Biochemist: A tryptophan stands out at this site, among other aromatic side chains and near a histidine-glycine loop. The target is a bacterial SET domain-containing protein, and the binder is an 83-residue minibinder.

Target sequence: MIHVKYKLRESSVHGIGIFADQDIKKGDLIFTASPILDVNITQEQFDSLPETEKQEVKYWGFWIESEKVWHVDFDNIHFINHSFTANTTQDFSHPEAYLVATKDIQKGEELTQNYLEFESEEDLKRRGIELQ

Starting binder sequence: VSFILSIPPASLDGSLTIPEIEYLISETKPTAREVLGRLDRAEESGDRRARSEHLKQLHRNHRLMRHLLELRAEAARRAAAAS

How do they fit together?

Structural biologist: Every structure here is computed, and every change in binding reflects how a prediction model scores the interface, so nothing is measured. On the binder's first helix, Leu36 lies against target residues 8 to 10 and Ile16, while Arg33 and Asp40 pair with the target's Glu10 and Arg9. The second helix covers that tryptophan, Trp60, along with the target's Tyr59, Phe79 and Ile16, and extends to its basic Lys125 to Arg127 stretch.

Biochemist: What does A76E do in the binder's second helix?

Structural biologist: Predicted binding is about the same, so the starting design stays. Neither alanine nor glutamate makes lasting contact with the target here. Binder Met65 loses touch with target His14, at no evident cost.

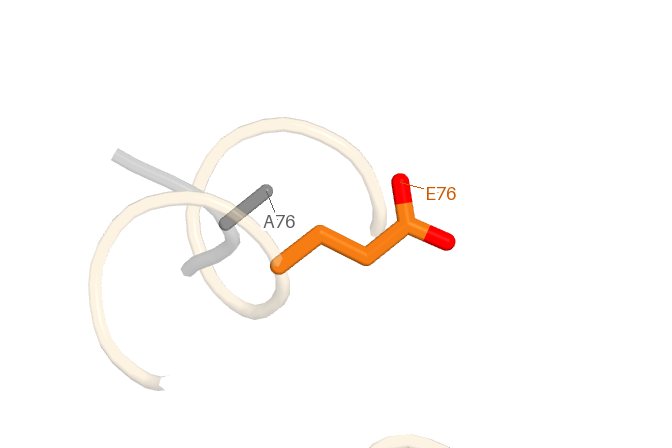
Close-up of A76E, with no target residue near enough to draw; in close-ups, old side chains are gray, new ones orange and target residues blue. Each close-up shows one of several predicted models, with close polar atoms joined by dashes; only those that persist from model to model count as bonds in the text.

Biochemist: What about R63H with R66I?

Structural biologist: That design is predicted to bind worse and is dropped. Binder Arg63 starts with a salt bridge to target Glu56 and rests on Tyr59 and Trp60, while binder Arg66 hydrogen-bonds to target Asn81 and Tyr115. An isoleucine side chain cannot form those bonds, but the variant has no reliable placement, and neither substitution can be singled out.

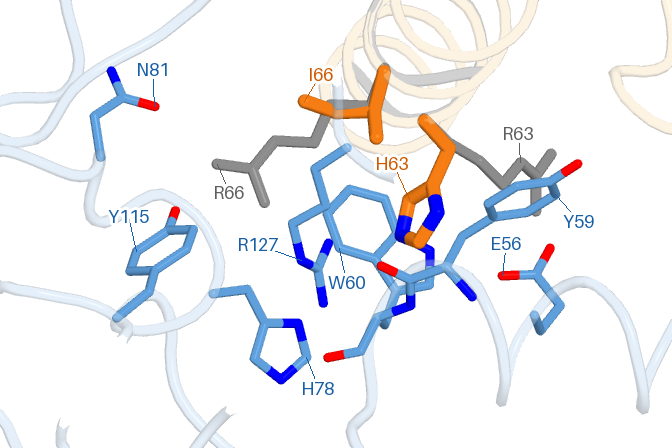
R63H and R66I laid onto the earlier pose, with target Glu56, Trp60, Asn81 and Tyr115.

Biochemist: And P9A, A10S, L55K and L69M together?

Structural biologist: They are inferior by the score. Binder Pro9 and Ala10 lie in a loop with little or no target contact. On the second helix, Leu55 grazes target Leu8 and Asn76, and Leu69 grazes His14, Arg127 and Gly128. Such light contacts don't explain the loss, and the new pose is uncertain.

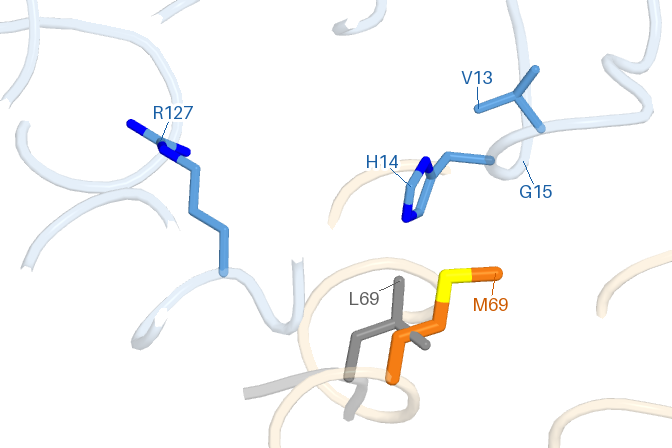
L69M beside target Val13, His14, Gly15 and Arg127.

Biochemist: How do A32L and R33A fare on the first helix?

Structural biologist: Predicted binding is worse. Alanine cannot keep binder Arg33's salt bridge to target Glu10, and leucine may crowd target Ile16, which Ala32 just reaches. Either could matter, since the variant's position is unresolved.

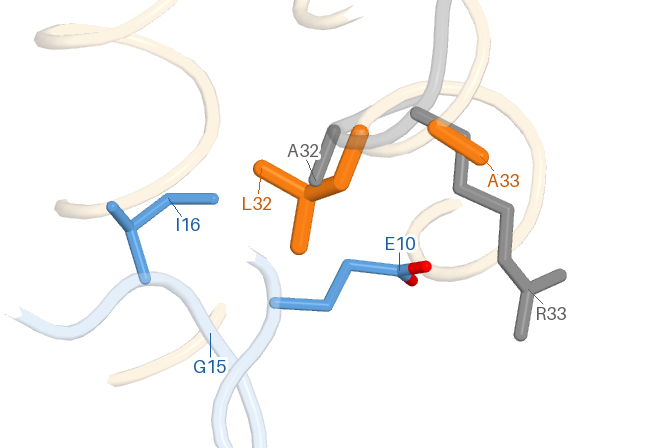
A32L and R33A with target Glu10, Gly15 and Ile16.

Biochemist: What happens with L69A?

Structural biologist: It ties with the starting design and isn't kept. Alanine still brushes target His14 and Arg127. Elsewhere, binder His59 gains a hydrogen bond to target Asn76, and binder Met65 leaves His14. The leucine's bulk seems to contribute little.

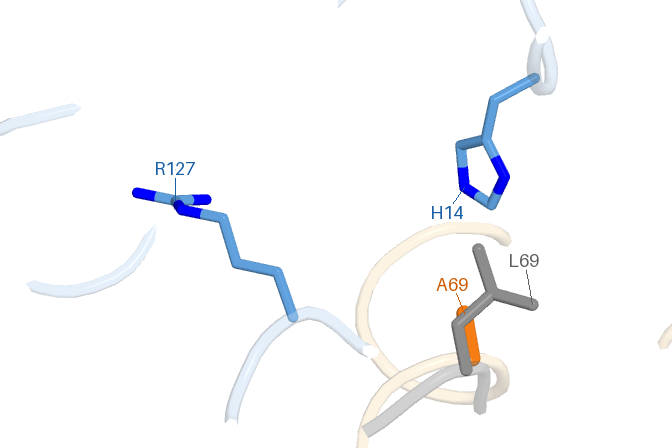
L69A near target His14 and Arg127.

Biochemist: And R63M?

Structural biologist: The score is essentially unchanged. Methionine gives up the salt bridge but lies against the same target residues, Glu56, Tyr59 and Trp60, which suggests the charge is dispensable.

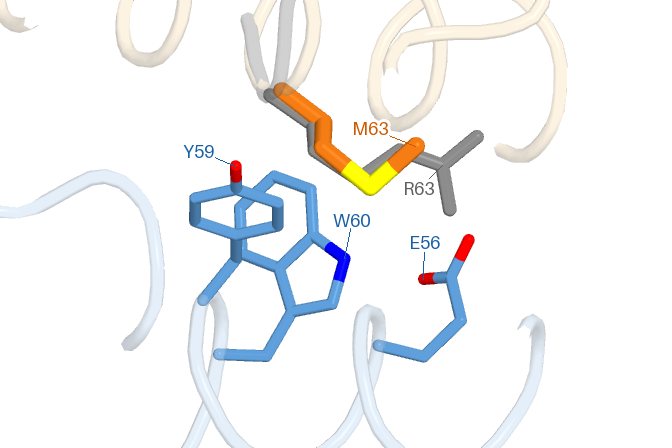
R63M with target Glu56, Tyr59 and Trp60.

Biochemist: What does R63S give?

Structural biologist: It is also predicted to bind about as well as the start. Serine hydrogen-bonds to target Glu56 and touches Trp60, while binder Arg66 loses its bond to target Asn81. Apparently position 63 doesn't need length either.

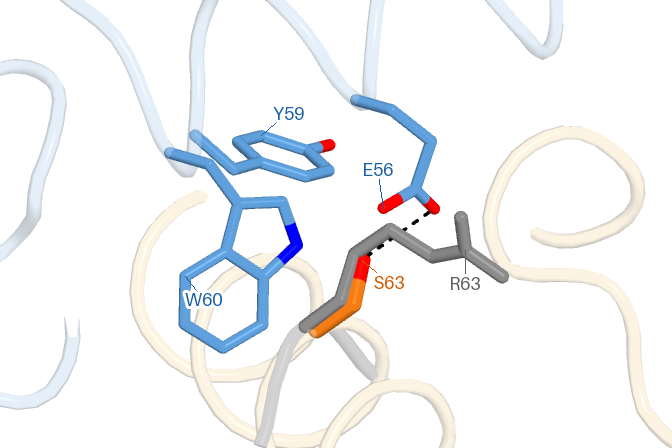
R63S beside target Glu56, Tyr59 and Trp60.

Biochemist: How about P9M with R63W?

Structural biologist: The design is level by the score, so the start remains the best design so far. Binder Met9 skims target Glu56, where proline had no stable contact, and Trp63 rests on target Tyr59 and Trp60 without the salt bridge. This tolerance at 63 casts suspicion on R66I in the earlier pair, without proving it responsible.

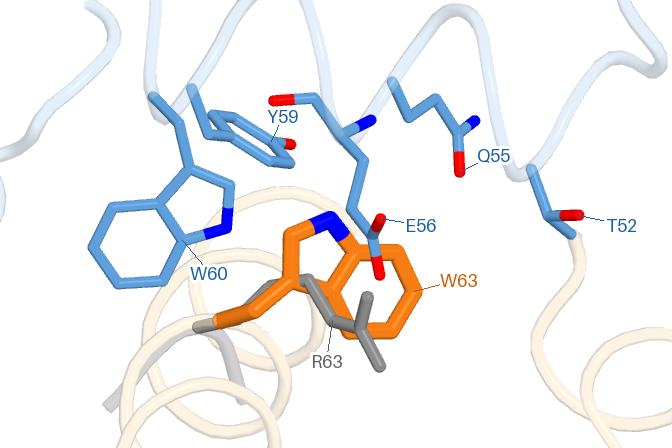
R63W with target Gln55, Glu56, Tyr59 and Trp60.

Biochemist: What comes of K29E, L39A, L58A and E70D?

Structural biologist: That design is predicted to bind far worse, with no dependable pose. In the start, binder Lys29 and Leu39 lightly touch target Glu10 and Leu8, respectively. Leu58 sits against target Leu8, Ile16 and Phe79, and Glu70 forms a salt bridge with target Arg126. A charge is reversed, two hydrophobic side chains shrink and an acid shortens, so the cause can't be assigned.

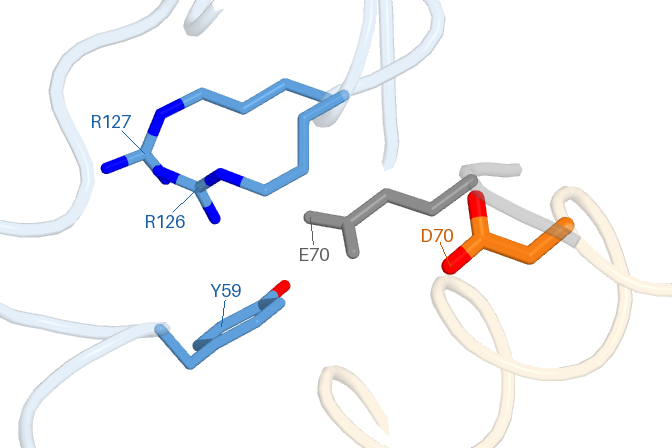
E70D near target Tyr59, Arg126 and Arg127.

Biochemist: And E70R by itself?

Structural biologist: It is inferior by the score and is discarded. Binder Glu70 lies against target Arg126 and Arg127, pairing with the former. The new contacts are uncertain, but replacing a salt bridge with a positive charge beside two arginines is a plausible cause.

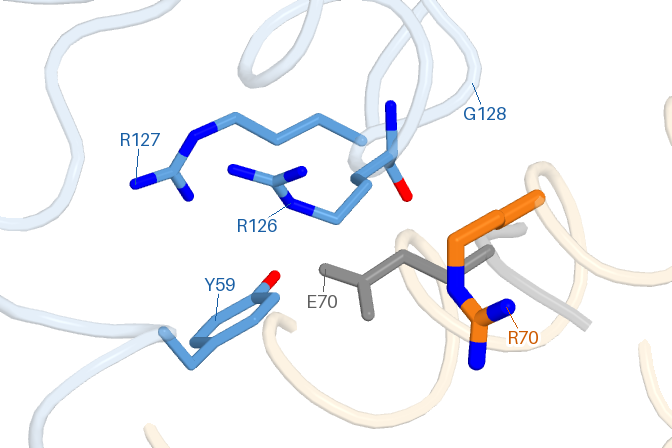
E70R with target Tyr59, Arg126, Arg127 and Gly128.

Biochemist: And L58A by itself?

Structural biologist: It is predicted to bind far better and becomes the best design so far. Of the leucine's target partners, Leu8, Ile16 and Phe79, alanine keeps only Phe79. However, binder Ala32 now settles against Ile16, and Arg66 bonds to the backbone of target Ile80, though Met65 parts from target His14. Perhaps the smaller side chain lets the helices seat more closely. The earlier loss involving L58A evidently depends on its companion substitutions.

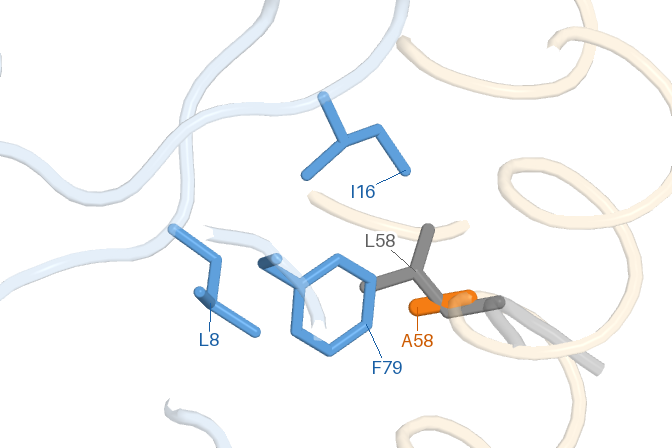
L58A with target Leu8, Ile16 and Phe79.

Biochemist: On that background, what do H62Q and H63 from R63H do?

Structural biologist: The pair is superior by the score, and both carry forward. Binder Gln62 keeps histidine's hydrogen bond to the target's Ile16 backbone, adds one to the His14 backbone and touches Gly15. Binder His63 trades the Glu56 salt bridge for contact with target Trp60. Binder Arg66 exchanges its bonds to target Asn81 and Tyr115 for the His78 backbone and no longer sits near positively charged Arg127. An amide may suit the loop's backbone, but neither substitution is isolated.

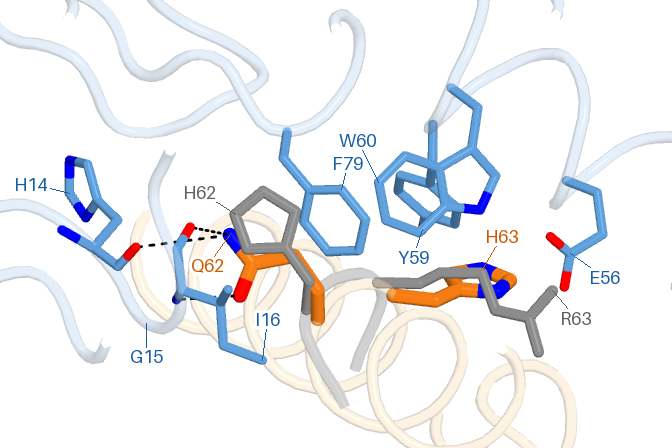
H62Q and R63H with target His14, Ile16, Tyr59 and Trp60.

Biochemist: What about N61S?

Structural biologist: Predicted binding holds steady, and Asn61 stays. This binder asparagine only grazes target Ile16, so serine's loss of that contact seems unimportant.

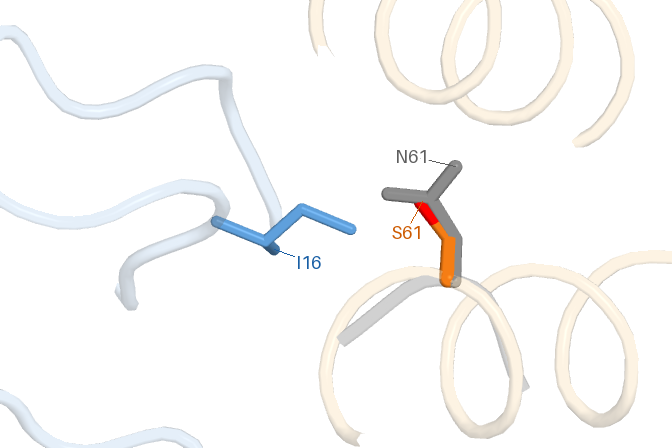
N61S near target Ile16.

Biochemist: How do A32F, Q62L, H63M and H67V fare?

Structural biologist: They are far inferior by the score and are dropped. Leucine cannot make binder Gln62's hydrogen bonds to the target loop, and phenylalanine may not fit where Ala32 meets target Ile16. Methionine at 63 is tolerated in the starting background, and binder His67 has no persistent contact in the best design so far. That points toward 32 and 62, tentatively, as the variant can't be placed reliably.

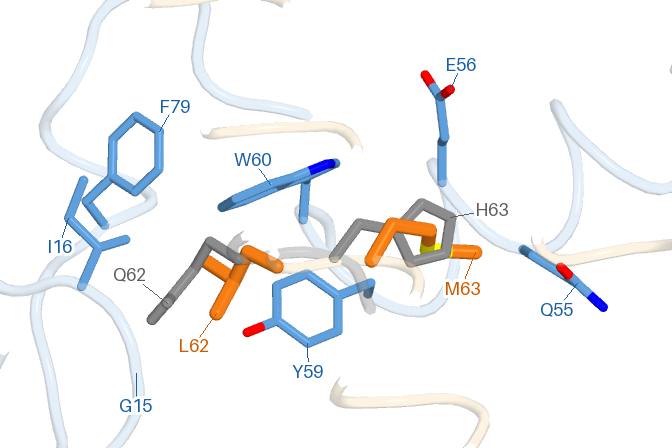
Q62L and H63M with target Ile16, Tyr59, Trp60 and Phe79.

Biochemist: What about L36I, Q62E, E70R and R77Q?

Structural biologist: This design is predicted to bind far worse. Binder Ile36 keeps leucine's contacts. Glu62 retains the bond to target Ile16 but loses the one to His14, perhaps because a carboxylate cannot donate hydrogen bonds. Arg70 reaches the backbone of target Arg126 but forfeits the salt bridge, and Gln77 lets go of the target's Lys125 backbone. Binder Arg66 also ends up near target Arg127 again. Poorer charge matching would agree with E70R alone, though the other substitutions may contribute.

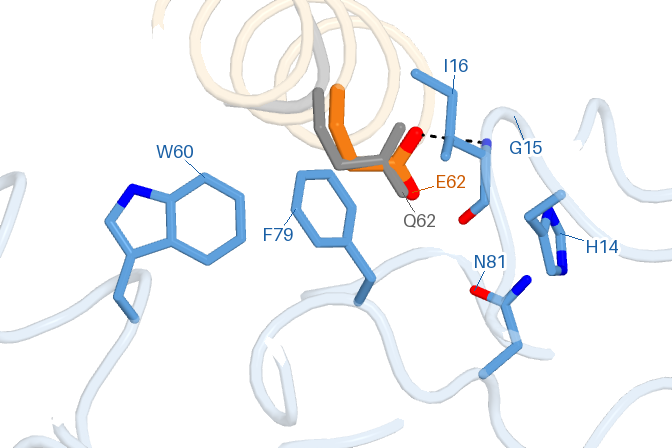
Q62E with target His14, Gly15, Ile16, Trp60 and Phe79.

Biochemist: And V1Q, Q62N, M65F and L69V?

Structural biologist: Together they are predicted to bind better, giving a new best design so far. Binder Asn62 keeps the backbone bond to target Ile16 but not to His14. Phe65 covers target His14 and Gly15, where methionine meets only Gly15. Val69 preserves leucine's contact with His14, position 1 stays out of the interface, and binder Arg66 regains target Asn81. The ring's broader cover of the loop may help, but the gain belongs to the set.

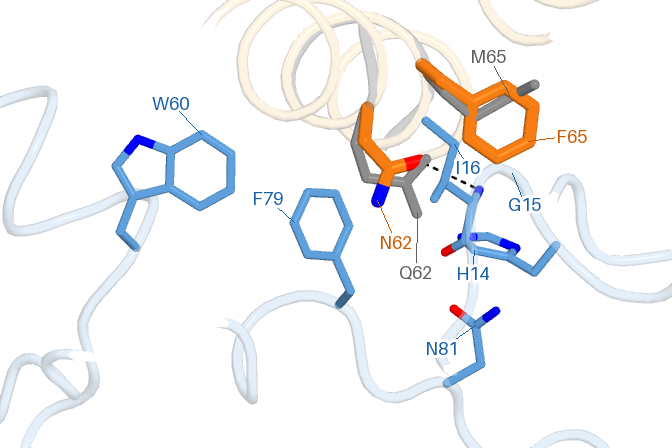
Q62N and M65F with target His14, Gly15, Ile16 and Phe79.

Biochemist: What does N62W do?

Structural biologist: By the score it is far inferior, so asparagine stays. Binder Trp62 lies against target Trp60, His78 and Phe79 and loses the Ile16 backbone bond. Binder His67 and Val69 lose their packing, and Arg66 swaps target His78 for Tyr115, close to Arg127. The bulky ring probably disturbs the helix's seating as well as removing a polar anchor.

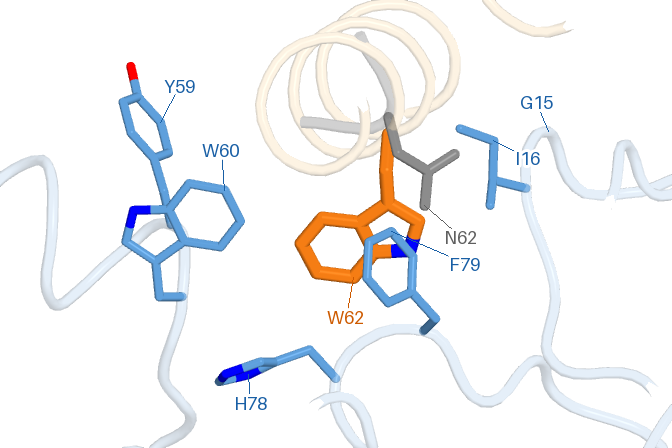
N62W with target Ile16, Trp60, His78 and Phe79.

Biochemist: And D40L?

Structural biologist: It is predicted to bind worse and isn't kept. Binder Asp40 forms a salt bridge with Arg9 on the target's strand, whereas leucine merely brushes Lys7. This basic edge appears to prefer an acid.

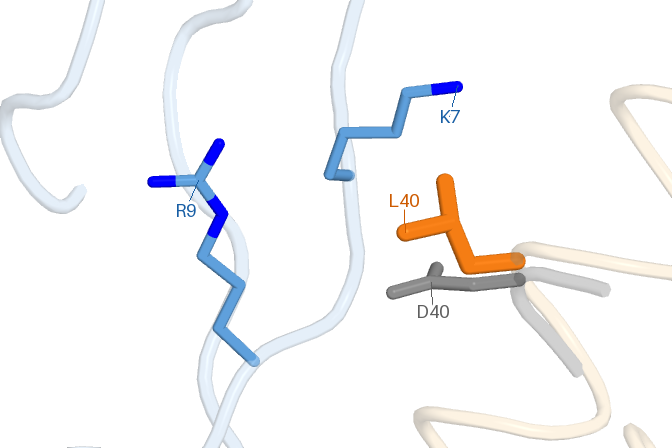
D40L beside target Lys7 and Arg9.

Biochemist: Which design is best overall?

Structural biologist: The one carrying V1Q, L58A, H62N, R63H, M65F and L69V. It is predicted to bind far better than the start, with a confidently modelled interface.

Its sequence: QSFILSIPPASLDGSLTIPEIEYLISETKPTAREVLGRLDRAEESGDRRARSEHLKQAHRNNHLFRHLVELRAEAARRAAAAS

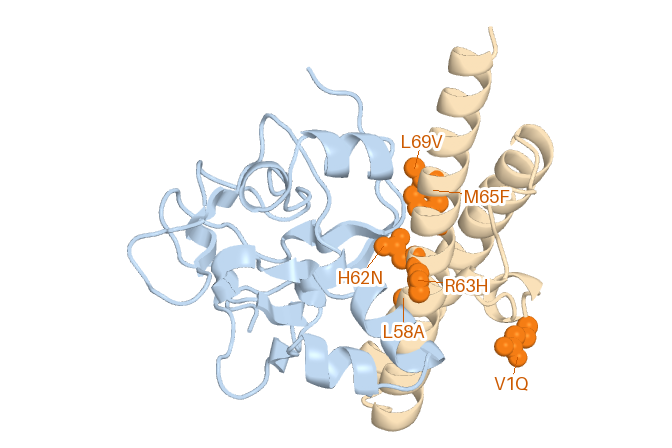
The final complex, with the target pale blue, the binder pale orange and side chains that differ from the start as orange spheres.

Biochemist: So what does this target want from a binder?

Structural biologist: The predictions favor a close-fitting center flanked by matched charges. At binder position 58, alanine is much preferred to leucine. At 62, they favor asparagine or glutamine bonding to the target's Ile16 backbone, with Phe65 over His14 and Gly15, although that evidence comes from combined substitutions. Binder Leu36 supplies hydrophobic contact with the target's strand, His59 meets target His78 and Phe79, and Arg66 donates hydrogen bonds along target residues 78 to 81. Position 63 accepts varied side chains.

Around that center, the predictions favor acids at binder positions 40 and 70, facing target Arg9 and Arg126, and probably arginine at 33, facing target Glu10. They disfavor tryptophan at 62, leucine at 40 and a positive charge at 70. Less certainly, they argue against leucine or glutamate at 62, bulk at 32 and giving up Arg66.